# Shaping a nanobody against a DUF1492 domain-containing protein

The target is a DUF1492 domain-containing protein, or possibly one domain of it. The site considered here is a helical surface rich in charged side chains, and the binder is a 114-residue nanobody (VHH).

Target sequence: MTPEQVKEKLEGVKWISKEIKGLYLELEALEGGIIKKPTLSHSRVQASRENKTENNLISVLKLKEDTLQRIERLTEERMEISRLIDKLVNPLERSVLRLFYLNNLDAWQVAEEIDKSKTTVYRVKQEAIEHLSKVEGAN

Starting nanobody: QVQLVESGGGLVQVGGSLRLSCVVSGSVSSFSRMGWYRQAPGKRREMVADISSFDRTFYAGSVKGRFTISRDNAKKTSYLQMNNVKPEDTGVYYCRLPFGGSYWGQGTQVTVSS

The predicted pose of the binder on its target:
Amino acid sequence: MTPEQVKEKLEGVKWISKEIKGLYLELEALEGGIIKKPTLSHSRVQASRENKTENNLISVLKLKEDTLQRIERLTEERMEISRLIDKLVNPLERSVLRLFYLNNLDAWQVAEEIDKSKTTVYRVKQEAIEHLSKVEGAN
Amino acid sequence: QVQLVESGGGLVQVGGSLRLSCVVSGSVSSFSRMGWYRQAPGKRREMVADISSFDRTFYAGSVKGRFTISRDNAKKTSYLQMNNVKPEDTGVYYCRLPFGGSYWGQGTQVTVSS
């Protein structure tokens, strides 16, 4: 890979954590809808209402399943990036990339976390990207 | 400023084939993950196909084996090859770039007729 291609992968994953968080919120909303009880009870259309409630539950469970599959896929991609970062020999480089791209810290926050200047954070980040571009299996 | 423009939609007979394209223009820091979604009238927009930054593909069960997603990173273009189309494939097809919250195209209509 080129350094530009490595940077593209890292920039792309930066939004994965935010997307996963949004999907978990959606999942929580779907579970809340499942718990809700019907407003009608004890009528001669009980069989029809039971079938409608069962069909509504089936639809919600399908949406929940789809949401879980999306979370699983995105989580796997995030883990693939994490494994790519782990191929770096330099622990400072690994930490900078993790904090910046996987944890979505800005350069100031990363600098504070590692007790370095923002200038050092940017330099280490660039060096890490260059080193990753030379690693075998960085696909 | 990022724009996604879908093309290649239209009328196609049942069992036929159609190829959709999505060209991404403007300044983006990443063109590594792309997706195709569709929406039939009165229905929720659903995922059709997705390609990860590691070129892993994923398909909705209803299109698996019939549709193929691909991309050309140099041209900033994603493709959706639709083969053996069915009436239920009718809808507006959108490409998605999941960067900065998400960028969507304006959509291209696909209509499957018998």

Every structure and binding outcome here is computed, and none is measured. Residues are numbered sequentially along each chain, without an antibody numbering scheme.

One stretch of the target's site holds E8, K9, E11, G12, V13, W15, I16 and E19. The other holds L63, R70, R73, L74, E77, E80 and I81. The nanobody's CDR1 and CDR3 loops mainly face the first stretch, and CDR2 mainly faces the second.

All mutations are in the nanobody. Each design is built on and compared with the template, meaning the best sequence so far.

## Design 1: S29→I/S32→I/F99→M/G101→L

The prediction makes S29→I/S32→I/F99→M/G101→L a loser for binding by a wide margin. In the template, S29 and S32 graze the helix around target E8, while F99 rests against target W15 and G101 brushes it. The variant has no reliable docked arrangement. Enlarging three small residues may crowd the interface, but no single mutation can be blamed. The starting nanobody remains the template.

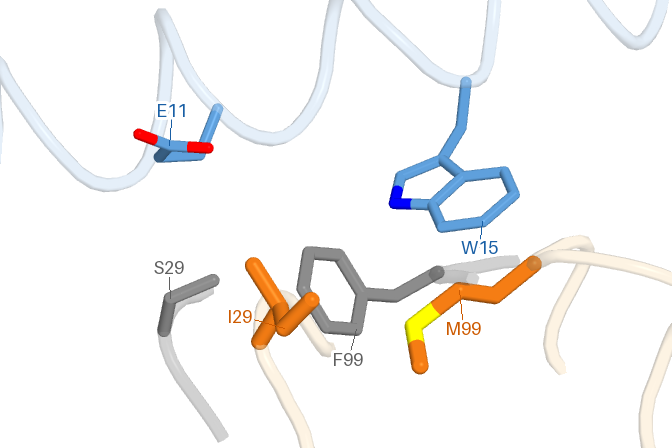
S29→I and F99→M are shown with target E11 and W15, with old side chains in gray, new ones in orange and target residues in blue. Dashes in these pictures mark polar contacts in a single prediction; the discussion ignores those that don't recur across predictions.

## Design 2: F31→P/S32→H

Introducing F31→P/S32→H is predicted to lower binding sharply. Template F31 lightly touches target E8, and S32 skims target E8, K9 and G12. The mutated nanobody cannot be placed with confidence. Proline restricts the backbone and histidine needs more room than serine, so either could distort CDR1. Neither is kept.

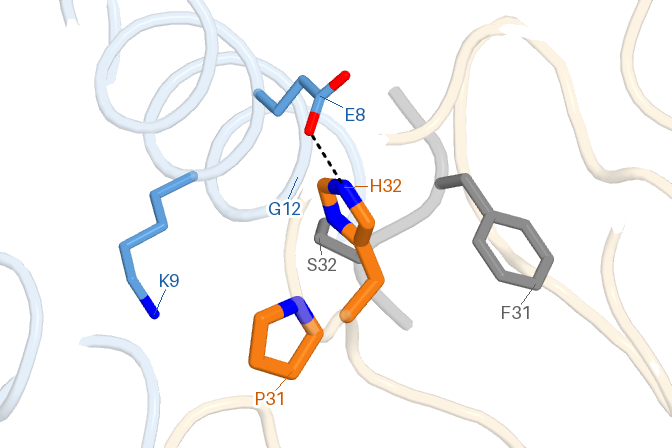
S32→H and F31→P are shown with target E8, K9 and G12.

## Design 3: R33→W/S52→N/F54→L/R56→P

In the modelled complex, the R33→W/S52→N/F54→L/R56→P variant binds far less favorably than the template. Nanobody R33 normally forms salt bridges with target E19 and E77, as R56 does with target E76 and E80. S52 lies against target E77, and F54 against target E80, I81 and N139. Removing two positive charges that face glutamates plausibly explains why no dependable complex emerges. The template stands.

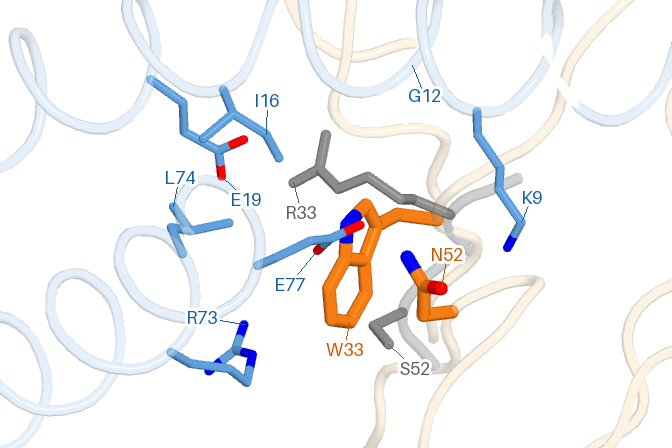
R33→W and S52→N, with the variant laid onto the template's pose, are shown with target K9, G12, I16, E19, R73, L74 and E77.

## Design 4: S52→N/G100→R

When S52→N/G100→R is evaluated for predicted binding, the call is strongly favorable. N52 sits against target E77, as serine does. Where G100 only brushes target W15, R100 lies against it, a suitable pairing because arginine's long chain and flat charged tip can cover an aromatic ring. Elsewhere, the backbone of nanobody F31 gains a hydrogen bond to target E8, and F54 gains contact with target E77. The two mutations share the credit, and both enter the template.

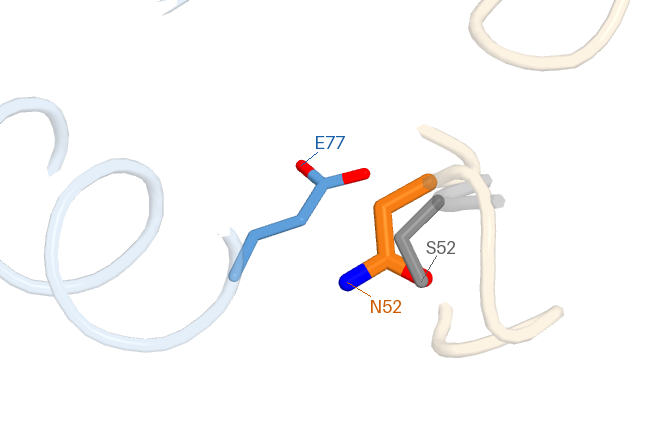
S52→N is shown with target E77.

## Design 5: S30→G/S32→G/S53→I/F99→R

S30→G/S32→G/S53→I/F99→R is flagged for a predicted affinity gain. I53 gives up serine's side-chain hydrogen bond to target E77 but keeps the backbone bonds to target K9 and E77. It also nestles against both residues and target V13, and this nonpolar packing may offset losses elsewhere.

G30 is left with a backbone hydrogen bond to target E8, G32 has no lasting contact, and R99 touches target W15 less than phenylalanine does. Nanobody S29 and F54 lose contacts with target E11 and K9, respectively. All four mutations are carried forward.

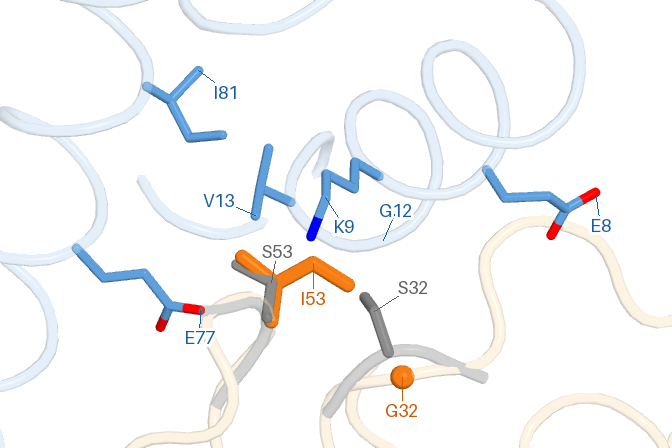
S53→I and S32→G are shown with target E8, K9, G12, V13, E77 and I81.

## Design 6: G30→Y/F54→Y

G30→Y/F54→Y counts as a heavy loser for predicted binding. Template G30 bonds to target E8 through its backbone, and F54 covers target E77, E80 and I81. The variant's placement is uncertain. A large ring may not fit at position 30, or the added hydroxyl at 54 may be unwelcome near target I81. Both mutations are dropped.

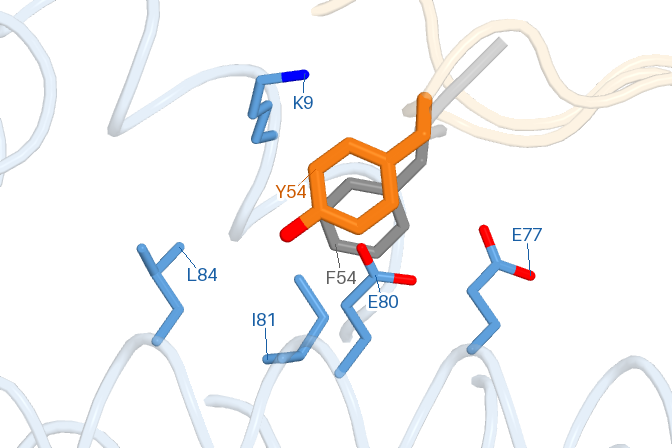
F54→Y, with the variant laid onto the template's pose, is shown with target K9, E77, E80, I81 and L84.

## Design 7: I53→L/F54→L

Introducing I53→L/F54→L is expected to lower binding. L53 contacts target G12 and V13, but loses isoleucine's packing against target K9 and E77 and the backbone bond to K9. L54 still meets target E80 and I81 without reaching E77, and nanobody R33 loses contact with target V13. Both positions stay hydrophobic, which suggests that shape matters here. The template is unchanged.

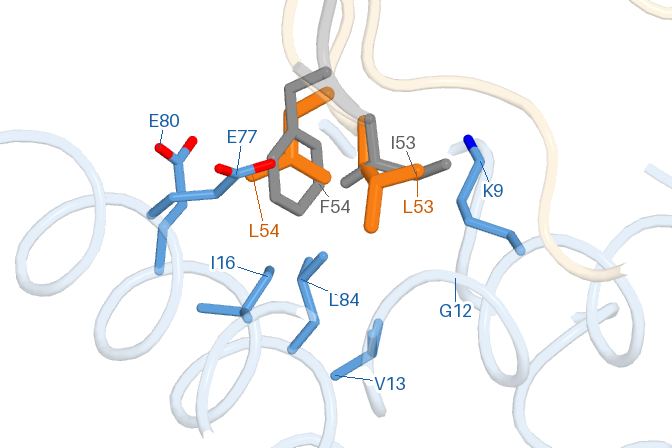
I53→L and F54→L are shown with target K9, G12, V13, I16, E77, E80 and L84.

## Design 8: R99→L/S102→D

In the computed complex, the R99→L/S102→D variant binds more favorably than the template. R99 grazes target W15, and L99 touches target E11, G12 and W15 just as lightly. Position 102 makes no persistent contact in either form, and nanobody R33 loses its contact with target V13. These contacts do not explain the gain. Both mutations join the template.

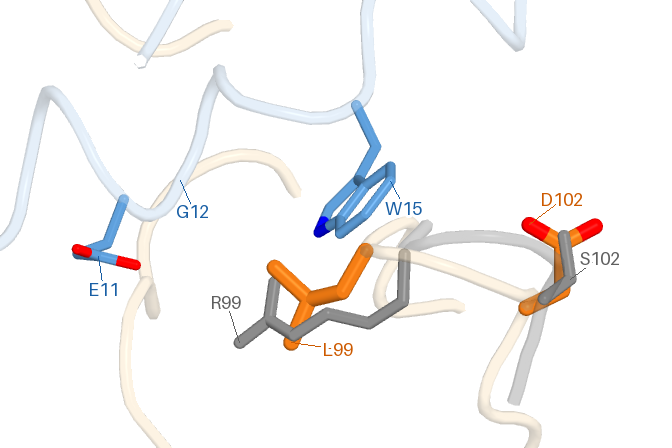
R99→L and S102→D are shown with target E11, G12 and W15.

## Design 9: R33→W/F54→I

For R33→W/F54→I, the call on predicted binding is strongly unfavorable. Template R33 lies along target I16 and pairs with target E19 and E77, salt bridges that tryptophan cannot make. Isoleucine lacks the broad ring that F54 spreads over target E77, E80 and I81. Either change could account for the absence of a trustworthy complex, and neither is retained.

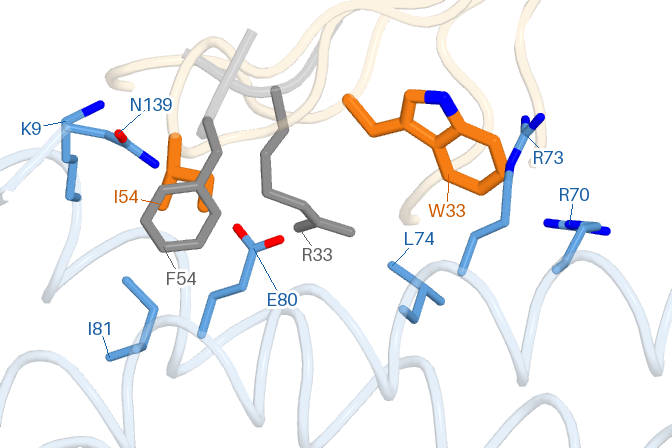
R33→W and F54→I are shown with target K9, R70, R73, L74, E80, I81 and N139.

## Design 10: I53→S/F54→T

I53→S/F54→T is flagged for a large predicted affinity loss. S53 hydrogen-bonds to target E77 but forfeits isoleucine's packing and the backbone bond to target K9. T54 touches and hydrogen-bonds to target E80 while losing E77 and I81. Nanobody R33 shifts from target I16 toward G12 and V13. The new hydrogen bonds apparently cannot repay the lost nonpolar contact, so the template keeps I53 and F54.

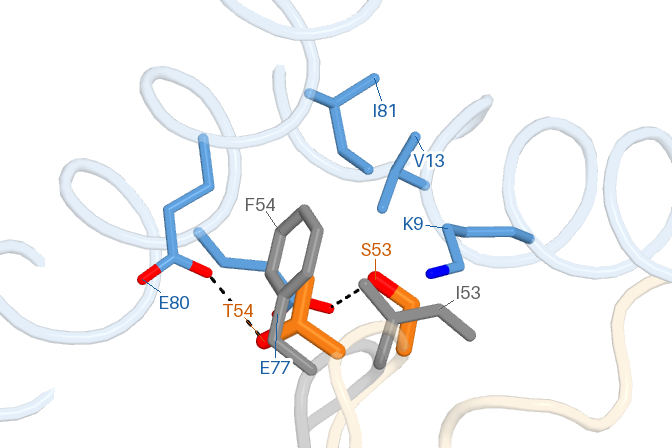
I53→S and F54→T are shown with target K9, V13, E77, E80 and I81.

## Design 11: R33→K/R100→N

By prediction, R33→K/R100→N loses a great deal of binding. The template's R33 bridges target E19 and E77 and its R100 leans on target W15, whereas the variant finds no convincing position. Lysine keeps the charge but may span two glutamates less well than arginine's forked tip, and asparagine offers the tryptophan less surface. Both arginines stay.

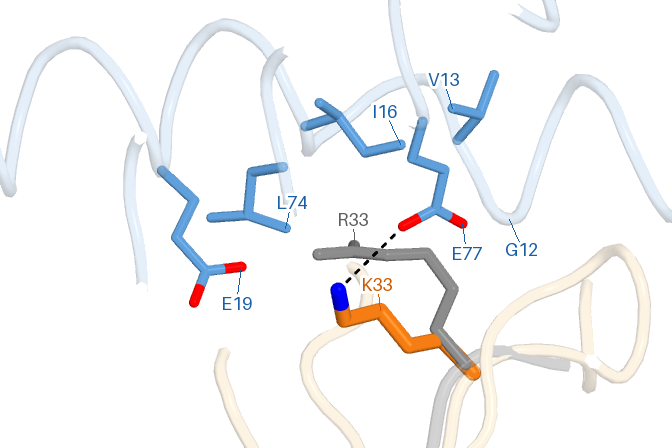
R33→K is shown with target G12, V13, I16, E19, L74 and E77.

## Design 12: R33→Y/F58→L

Introducing R33→Y/F58→L is predicted to weaken binding greatly. Neutral tyrosine cannot replace the salt bridges to target E19 and E77. Leucine removes the ring that F58 sets against target R73, possibly a cation–π interaction. The variant's docking is too uncertain to show new contacts, and the template is retained.

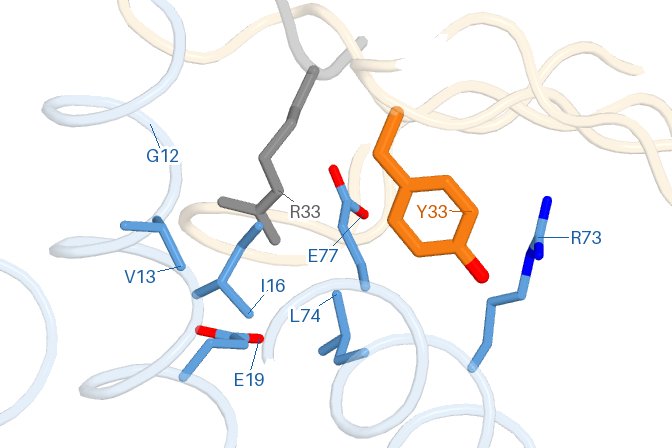
R33→Y is shown with target G12, V13, I16, E19, R73, L74 and E77.

## Design 13: I53→V/L99→F

As modelled, the I53→V/L99→F variant binds less favorably than the template. V53 keeps isoleucine's partners and adds target G12, while F99 meets target W15 more fully than leucine does. Nanobody S29 and R33 also gain contacts, with target E11 and G12 respectively. However, nanobody G30 and F31 both lose their backbone hydrogen bonds to target E8. This cost in a neighboring loop may outweigh the gains, and the design is set aside.

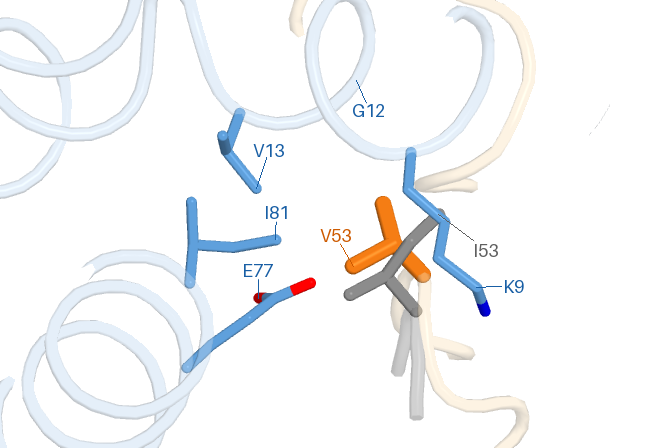
I53→V is shown with target K9, G12, V13, E77 and I81.

## Design 14: G30→R/F58→R

The computed verdict on binding for G30→R/F58→R is strongly unfavorable. Template G30 bonds to target E8 and F58 rests against target R73, but the variant yields no reliable arrangement. R58 would bring like charges together, and R30 may be too bulky despite the nearby target glutamates. Neither mutation is adopted.

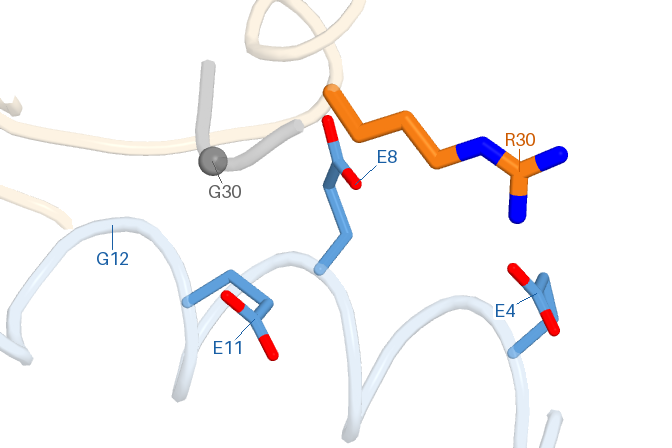
G30→R, with the variant laid onto the template's pose, is shown with target E4, E8, E11 and G12.

## Design 15: L99→S/R100→G

L99→S/R100→G is flagged for a predicted affinity loss. S99 turns leucine's glancing contact with target G12 into closer packing and a hydrogen bond to its backbone. G100, though, hardly reaches target W15, and nanobody G30 loses its bond to target E8. The result is consistent with a useful contact between R100 and the tryptophan, without isolating it. The template holds.

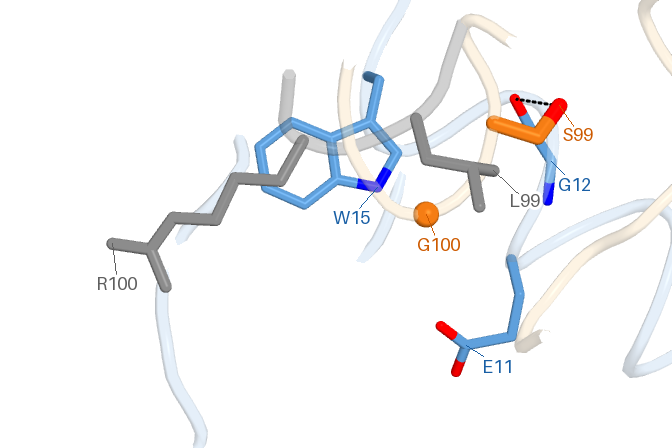
L99→S and R100→G are shown with target E11, G12 and W15.

## Design 16: R33→Y/N52→S

R33→Y/N52→S comes out far behind in predicted binding. Y33 lies against target L74, giving up target I16 and the salt bridges to E19 and E77. S52 replaces asparagine's packing against target E77 with a hydrogen bond.

The wider interface rearranges as well. Nanobody D50, F58 and P98 gain contacts with target R70, Q69 and W15, respectively, while F31 loses its bond to target E8 and I53 lets go of target E77. The new contacts seem a poor exchange for the old, and the mutations are discarded.

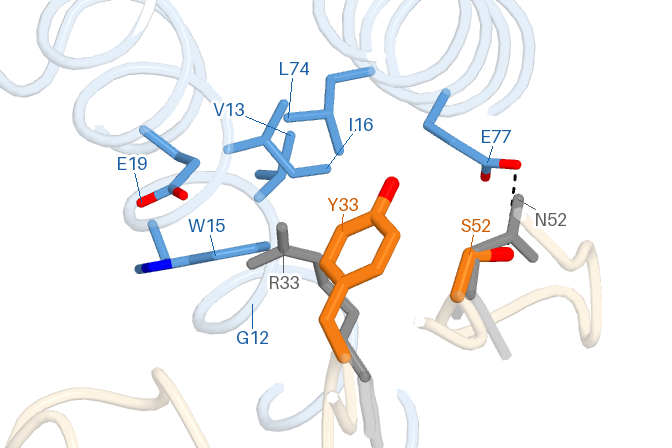
R33→Y and N52→S are shown with target G12, V13, W15, I16, E19, L74 and E77.

## The final nanobody

The best sequence overall is design 8, which differs from the start by S30→G/S32→G/S52→N/S53→I/F99→L/G100→R/S102→D. Its modelled interface is confident, and its predicted binding is far better than the starting nanobody's.

Final sequence: QVQLVESGGGLVQVGGSLRLSCVVSGSVSGFGRMGWYRQAPGKRREMVADINIFDRTFYAGSVKGRFTISRDNAKKTSYLQMNNVKPEDTGVYYCRLPLRGDYWGQGTQVTVSS

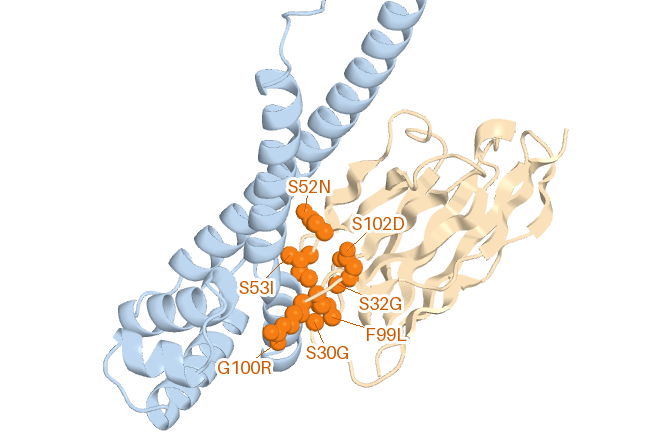
The whole final complex shows the target in pale blue and the nanobody in pale orange, with side chains that differ from the start as orange spheres.

## What this target wants from a binder

Because mutations always come in groups here, preferences at single positions are inferences. The predictions favor complementary charges, especially an arginine at binder position 33 spanning target E19 and E77. Every design that replaces it, even with lysine, fares far worse. Around it, binder D50, R56 and R96 pair with target R73, E80 and E19, respectively.

They also favor well-shaped hydrophobic side chains in CDR2: isoleucine at 53 against target K9, V13 and E77, phenylalanine at 54 over target E77, E80 and I81, and phenylalanine at 58 against target R73. Binder N52 beside target E77 and R100 against target W15 are favored as a pair. In CDR1, the favored designs keep positions 30 and 32 small, with the backbone of G30 and F31 bonded to target E8. Binder L99 and D102 accompany a gain whose cause is unclear.

The predictions argue against removing R33, adding bulk at 30 or 32, replacing the phenylalanines at 54 and 58, or trading the hydrophobic pair at 53 and 54 for small polar residues.